The target is the transcriptional activator HlyU from a Candidatus Competibacteraceae bacterium.

Target sequence: MAIGSLFKKFLGAGASTPPAAETVDYNGYQIQPQPKQQGGQFVTAGIIRKTIGEQLKEQTFIRADTHTSFDDACAHSVRKAQQIIDEQGDRLFEH

Starting nanobody, numbered sequentially along the chain: EVQLVESGGGLVQAGGSLRLSCVASGITISSHLMAWYRQPPGNERDWVATIIEDDIDYADSVKGRFTVSRDNAKNTLYLQMNSLEPEDTATYYCWDAQSKIWGQGTLVTVSS

Backbone model:
């Protein structure tokens, strides 16, 4: 079941699952942070989605930034996705 | 002990190509998140690319020109650099996320 609002999750509104399923809306894009676990750390990663011409586009991203906290990794993943969107726009889906 | 040794750097004309190698020991690279970074003269290290299993991501400035691959039998990570520009001049490093070990680096100089 998709949780419709990440704001509710951050306020403790009953989100039960790993934050990797939490979506953040940004400028018409949907960002799903998905930090990857590597040993005792979490790596900045996630998925960017947008519906373009009635087709859902998806693009994964992975950065080498590591974090000891899952919550920090999620926050940084959202911030990196926002930077990708700002720099590339819809072009980010071409690769 | 984890060790990463880069090689393949050198002087190349703009528009040229180089292939860098990173030979790893003390880890099995097939299961590790690894990355290429570069440090232009007088500047901080910049991220170039990340690989974990078959998932690869690139900095926007190198997309379409640089390709990461690895040979698990040789425990070696590669960076193929095509269409080189003077702005690509840097010392290139490989990095292993789990051990947090860097290689010594290999210098790439792109002349105009």
């Amino acid at each position: 079941m998709a949780i419709g609002s990440l704001f509710k999750k951050f306020l403790g509104a009953g989100a039960s699952t790993p934050p990797a399923a939490e979506t953040v809306d940004y400028n018409g894009y949907q960002i799903q942070p998905q930090p990857k676990q590597q040993g005792g750390q979490f790596v900045t990663a996630g998925i960017i989605r947008k519906t373009i011409g009635e087709q859902l586009k998806e693009q994964t991203f992975i950065r080498a930034d590591t974090h000891t906290s899952f919550d920090d990794a999620c926050a940084h993943s959202v911030r990196k996705a926002q930077q990708i969107i700002d720099e590339q726009g819809d072009r980010l889906f071409e690769h | 002990e984890v060790q990463l040794v880069e090689s393949g750097g050198g002087l190349v004309q703009a528009g040229g190509s180089l292939r860098l190698s990173c030979v790893a020991s003390g880890i099995t690279i097939s299961s590790h998140l690894m990355a290429w970074y570069r440090q232009p003269p007088g500047n901080e290290r910049d991220w170039v690319a990340t690989i974990i299993e078959d998932d690869i991501d690139y900095a926007d400035s190198v997309k379409g020109r640089f390709t990461v691959s690895r040979d698990n039998a040789k425990n070696t990570l590669y960076l193929q650099m095509n269409s080189l520009e003077p702005e690509d001049t840097a010392t290139y490093y490989c990095w292993d996320a789990q051990s947090k070990i860097w290689g010594q680096g290999t210098l790439v100089t792109v002349s105009s």

All structures and binding effects described here are computed, not measured.

## Trial 1: A35Y/T50V

Predicted affinity for the A35Y/T50V variant goes down. In the starting design, A35 in CDR1 grazes target A64, and T50 in CDR2 rests against target I62. The variant has no reliably modelled binding position. Tyrosine may be too large for the space near A64, but its effect cannot be separated from that of the valine.

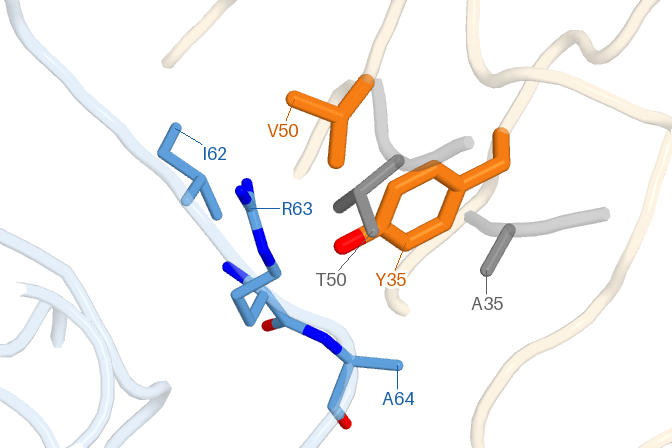
A35Y/T50V beside target I62, R63 and A64, with old side chains in gray, new ones in orange and target residues in blue. The close-ups each come from a single predicted structure, whose polar contacts are dashed; only those that persist from model to model count as bonds in the text.

## Trial 2: Q98I

The Q98I variant's predicted affinity sinks below that of the working design, still the starting nanobody. Q98 in CDR3 only brushes target Q38 and G39, and with isoleucine there the complex is uncertain. Such light contacts do not explain the loss.

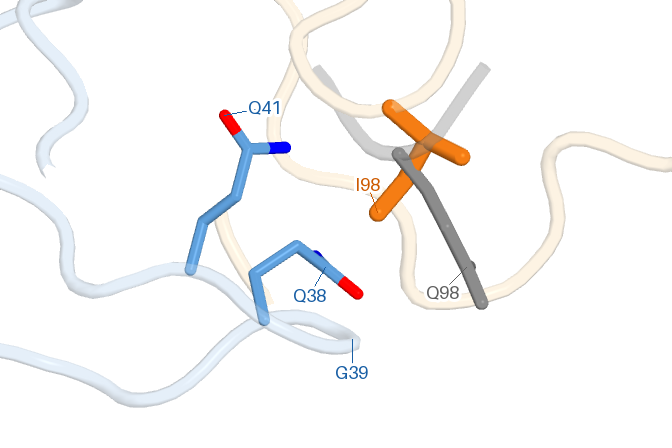
Q98I with target Q38, G39 and Q41.

## Trial 3: L33F

L33F is predicted to be unfavorable for binding. L33 in CDR1 lies against target Q38 and V43, and its backbone hydrogen-bonds to Q38. No dependable arrangement emerges with phenylalanine. Both side chains are hydrophobic, so the size or flat shape of the ring is the likelier problem.

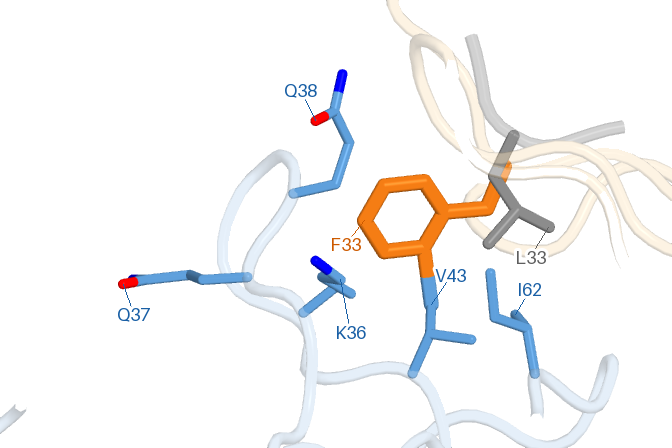
L33F with target K36, Q38, V43 and I62.

## Trial 4: T50L/I52L

For T50L/I52L, the computed effect on binding is favorable. In CDR2, T50 touches only target I62, whereas L50 reaches I62, R63 and A64. Position 52 keeps its contact with target I62 but lets go of K36. Binder L33 also loses its hydrogen bond to target Q38, binder Y37 leaves A64, and binder D57 leaves F61.

The longer, nonpolar side chain at 50 plausibly covers this largely hydrophobic patch well enough to outweigh those losses, although neither edit is tested alone. Both are carried into the working design.

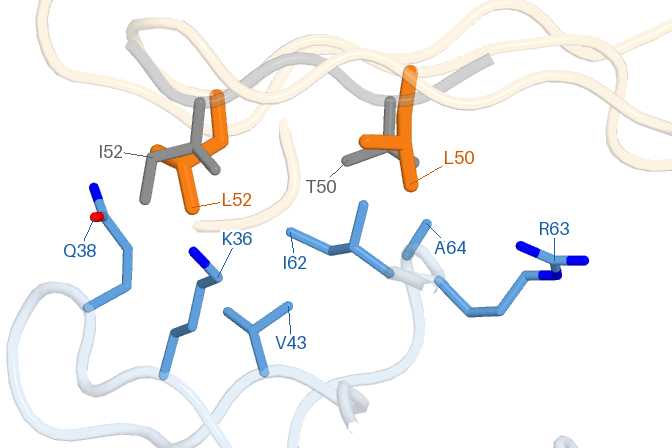
T50L/I52L with target K36, V43, I62, R63 and A64.

## Trial 5: L50S/D57G

With L50S/D57G, modelled binding is greatly diminished, and the nanobody has no clear placement. Serine is too short and polar to reproduce the packing of L50 across target I62, R63 and A64. D57, also in CDR2, lies against target I62, hydrogen-bonds to its backbone and forms a salt bridge with R63, and glycine has no side chain for these roles. Either loss could account for the result.

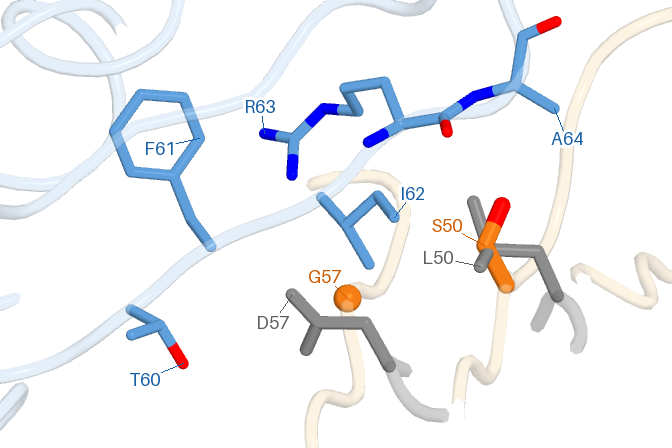
L50S/D57G with target F61, I62, R63 and A64.

## Trial 6: K100Q

Predicted affinity falls with K100Q. In the working design, K100 in CDR3 hydrogen-bonds to target T66. Glutamine can also donate a hydrogen bond, but it is shorter and uncharged, and the variant's binding position is unresolved. The reach or charge of lysine appears to matter.

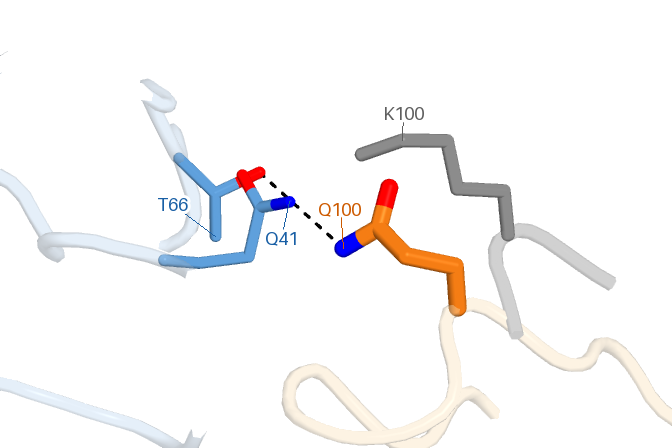
K100Q with target Q41 and T66.

## Trial 7: L33A/D55G

The L33A/D55G variant's computed affinity drops far below that of the working design. L33 now sits against target V43 and A64, while D55 in CDR2 touches target I62 and forms a salt bridge with K36. The edits remove most of a hydrophobic side chain and a charge pair together. No trustworthy complex results, and the share of each edit is unknown.

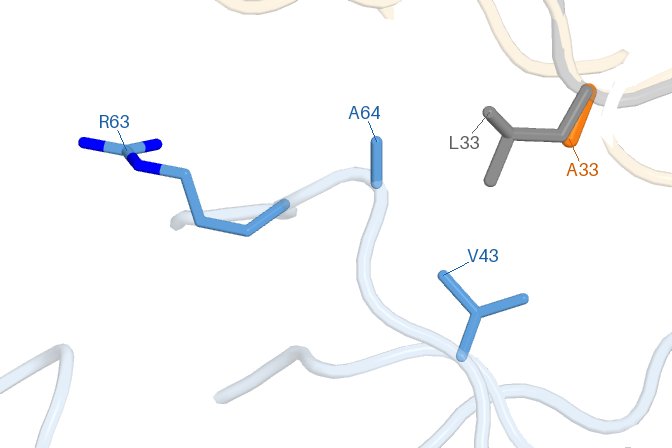
L33A with target V43, R63 and A64, the variant being laid onto the earlier design's pose.

## Trial 8: L33F

L33F, now made alongside L50 and L52, is predicted to be strongly unfavorable. The ring replaces a leucine nestled against target V43 and A64, and again the binding position is poorly defined. The same direction of change in two backgrounds suggests that this site accommodates phenylalanine badly.

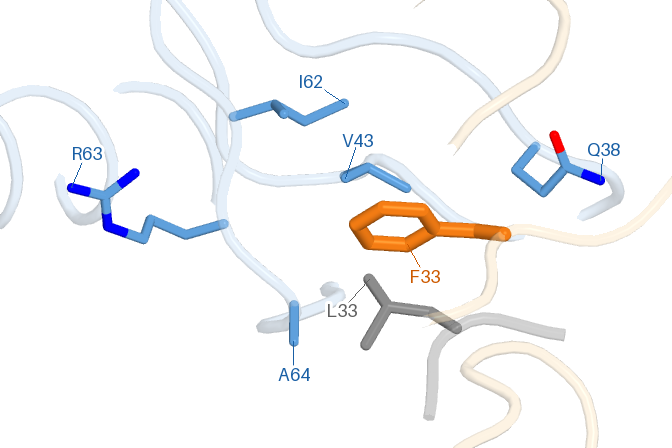
L33F with target Q38, V43, I62 and A64.

## Trial 9: D57A/Y58N

For D57A/Y58N, the expected effect on binding is unfavorable. A57 only skims target I62 and R63, without the aspartate's hydrogen bond to the I62 backbone or its salt bridge to R63. Its CDR2 neighbor Y58 has a marginal contact with target R63, and N58 has no lasting one. The missing carboxylate is the more obvious loss, but the pair does not isolate it.

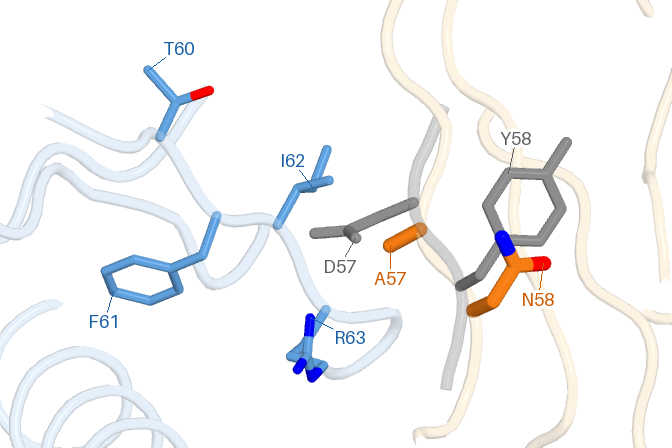
D57A/Y58N with target T60, F61, I62 and R63.

## Trial 10: S31A/L33F

Modelled binding is sharply reduced by S31A/L33F, and no convincing complex is found. S31 in CDR1 hydrogen-bonds to target Q38 through its backbone, which alanine could in principle still do. L33F alone already causes a large predicted loss in this background, presumably by disturbing the fit against target V43 and A64, so little can be concluded about S31A.

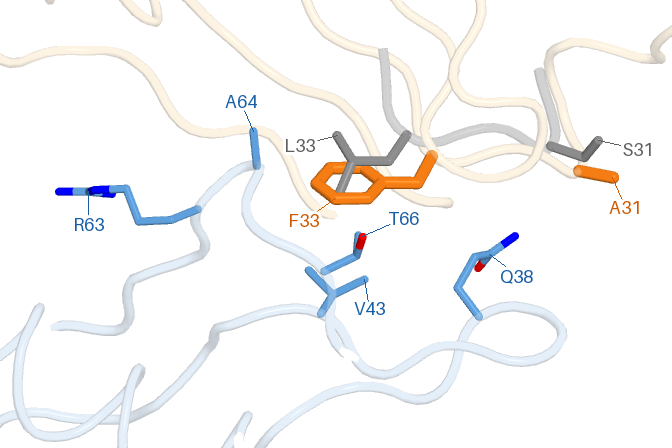
S31A/L33F with target Q38, V43 and A64.

## Trial 11: D57L/K100T

Predicted affinity for the D57L/K100T variant goes down steeply, and its placement is uncertain. Leucine resembles aspartate in shape, but its side chain can neither hydrogen-bond to the backbone of target I62 nor pair with R63. Threonine is probably too short to reach target T66 as K100 does. Both edits put polar contacts at risk, and either may contribute.

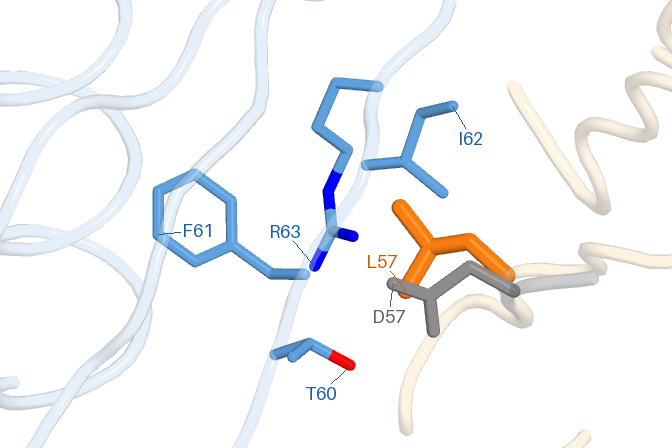
D57L with target F61, I62 and R63, the variant being superimposed on the earlier design's pose.

## Trial 12: L33I/L50Q

The L33I/L50Q variant's modelled affinity ends up far below that of the working design. The two leucines cover adjoining target surface, L33 on V43 and A64, and L50 on I62, R63 and A64. Isoleucine moves the branch point toward the backbone, while glutamine brings a polar amide to a nonpolar contact. Either could spoil the fit, and the variant yields no reliable geometry to distinguish them.

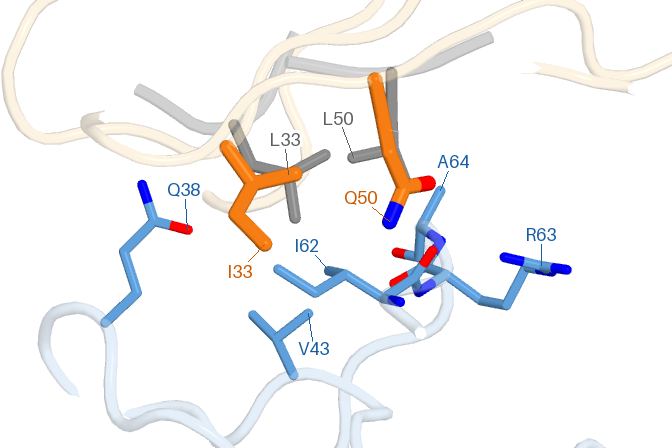
L33I/L50Q with target V43, I62, R63 and A64.

## Trial 13: L33W/D55Y

L33W/D55Y is computed to be highly unfavorable for binding. Tryptophan puts a double ring where leucine meets target V43 and A64. Tyrosine adds bulk near target I62 and cannot keep the salt bridge from D55 to target K36. The nanobody finds no well-defined position, which could reflect crowding, the lost charge or both.

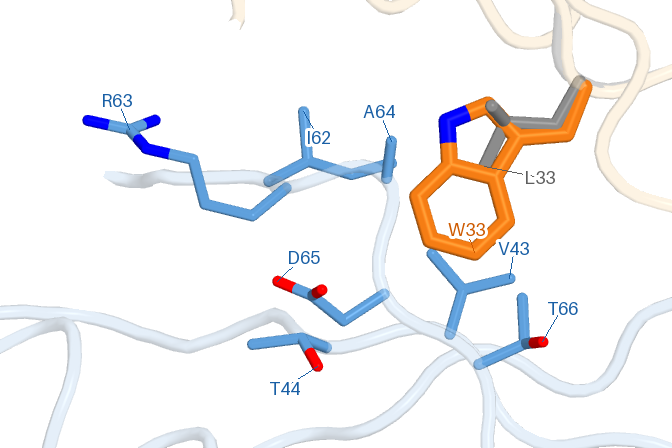
L33W with target V43, I62, R63 and A64, the variant being placed on the earlier design's pose.

## Trial 14: A97S

For A97S, the predicted effect on binding is favorable. Alanine and serine at this CDR3 position both make only glancing contact with target A64 and T66. Serine adds a hydroxyl with little extra bulk, but no new interaction appears, so the contacts leave the gain unexplained. A97S joins the working design.

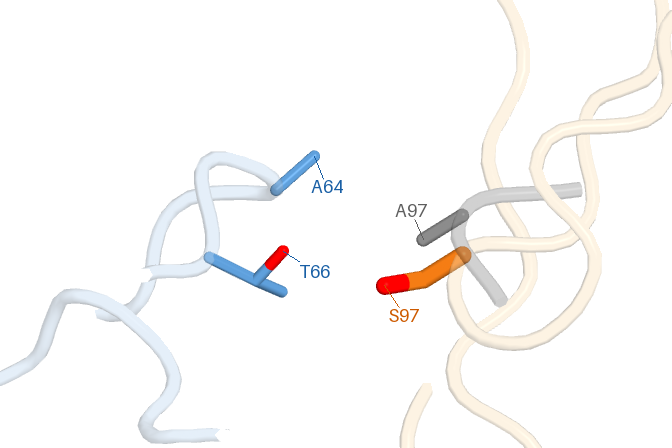
A97S with target A64 and T66.

## Trial 15: L33W

Modelled binding is greatly weakened by L33W, and the complex cannot be placed with confidence. Here the loss belongs to tryptophan alone. Together with the phenylalanine results, it suggests that the space against target V43 and A64 suits leucine but is too tight for an aromatic ring.

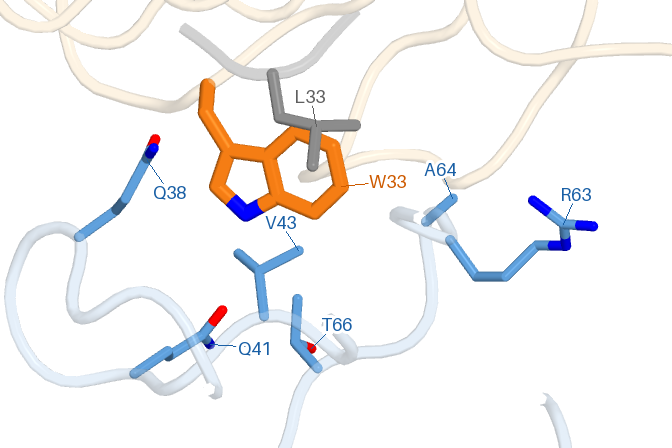
L33W with target Q38, V43 and A64.

## Trial 16: M34I/Q98I

Predicted affinity for the M34I/Q98I variant goes up. Position 34 in CDR1 makes no persistent target contact as either residue, and I98 lies against target Q38, as Q98 does by this stage. The hydrogen bonds around target Q38 rearrange: the one from the binder's S31 backbone disappears, while the L33 backbone and S97 each gain one.

Q98I alone lowers predicted affinity in the starting nanobody, so its effect may depend on I34 or on the edits adopted since. Neither edit can take the credit separately, and both are carried forward.

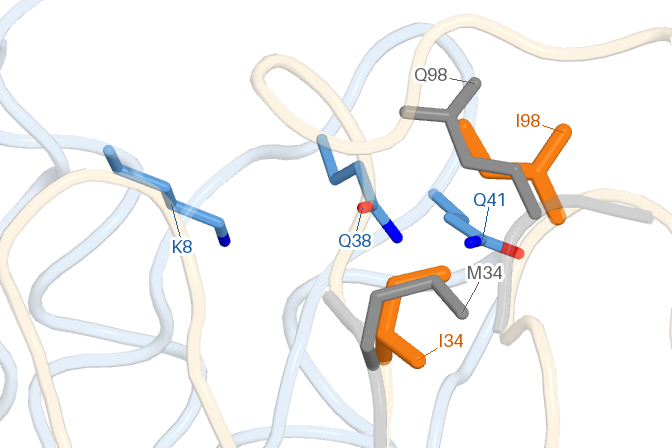
M34I/Q98I with target Q38 and Q41.

## Trial 17: A35G

The A35G variant's expected affinity slips below that of the working design. Glycine gives up the light contact between A35 and target A64. Binder L52 shifts from target I62 to V43, binder D60 leaves target Q88, and K100 loses its hydrogen bond to target T66. These scattered changes suggest that the alanine helps hold the binding surface in position.

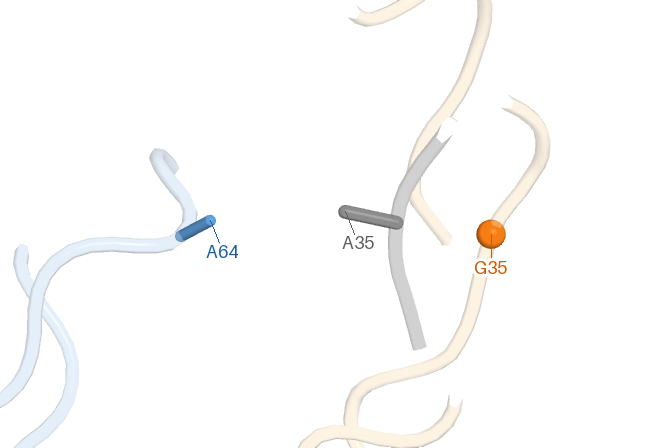
A35G with target A64.

## Trial 18: I98D

I98D is predicted to be unfavorable for binding. I98 leans on target Q38, whereas D98 has no stable target contact. The hydrogen bonds to Q38 from the binder's L33 backbone and S97 vanish, and the one from the S31 backbone returns. In this background, isoleucine seems to support the arrangement around Q38 better than a short, charged side chain.

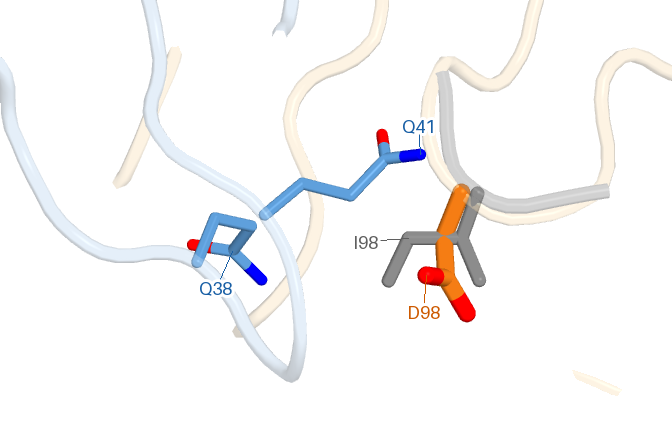
I98D with target Q38 and Q41.

## Trial 19: L33G

For L33G, the computed effect on binding is strongly unfavorable. G33 keeps the backbone hydrogen bond to target Q38 but loses the packing against V43 and A64. Binder L52 picks up target V43 and the S31 backbone bonds to Q38, while S97 loses its bond to Q38. Backbone bonding evidently does not make up for the leucine, so position 33 appears to need its space filled without being overfilled.

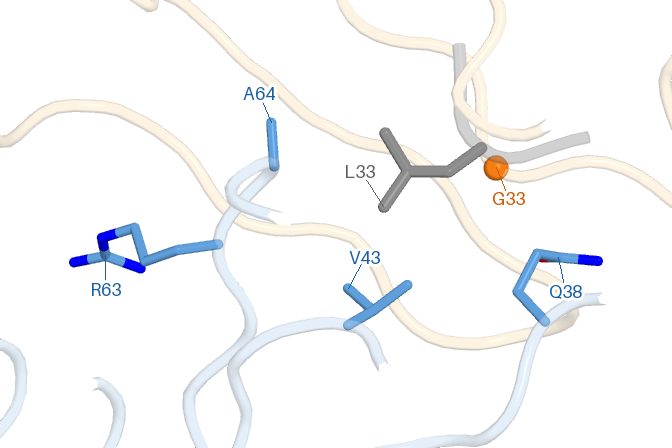
L33G with target Q38, V43 and A64.

## The final design

The best design is the one from trial 16, carrying M34I/T50L/I52L/A97S/Q98I. Its predicted binding is far better than that of the starting nanobody, and its interface is modelled with moderate confidence.

Final sequence: EVQLVESGGGLVQAGGSLRLSCVASGITISSHLIAWYRQPPGNERDWVALILEDDIDYADSVKGRFTVSRDNAKNTLYLQMNSLEPEDTATYYCWDSISKIWGQGTLVTVSS

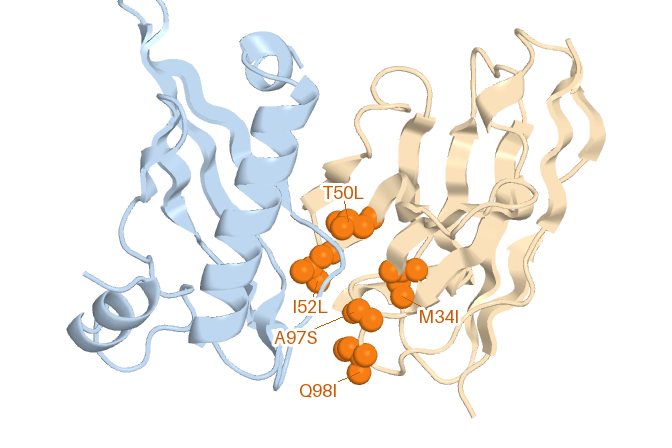
The whole final complex, with the target in pale blue, the binder in pale orange and side chains that differ from the start as orange spheres.

## What the target wants from a binder

The predictions favor a center of medium-sized aliphatic side chains. Binder L33 covers target V43 and A64, L50 spans I62, R63 and A64, and L52 meets K36 and I62. The evidence is strongest at position 33, where phenylalanine, tryptophan and glycine each lower predicted affinity on their own. Serine and glutamine at 50 also fare poorly, though only in paired edits.

Around this center, the predictions favor keeping the charged side chains. Binder D55 pairs with target K36, D57 engages R63 and the I62 backbone, and K100 hydrogen-bonds to T66. Every variant that replaces one of them is predicted to bind less well, although only K100 is changed alone. The framework adds contacts that no edit tests: binder W47 on target R63, binder K63 on target H95, and binder D60 on target Q88, where it pairs with R91 but sits near the like-charged E87.

At target Q38, the favored arrangement combines hydrogen bonds from the binder's L33 backbone and S97 with packing from I98, and the S97 backbone also bonds to target Q41. The isoleucine at 98 is favored only in the company of the other adopted edits, including I34.

The predictions argue against aromatic rings or glycine at binder position 33, glycine at 35, aspartate at 98 and glutamine at 100. More tentatively, they discourage polar side chains at 50 and the loss of the acids at 55 and 57.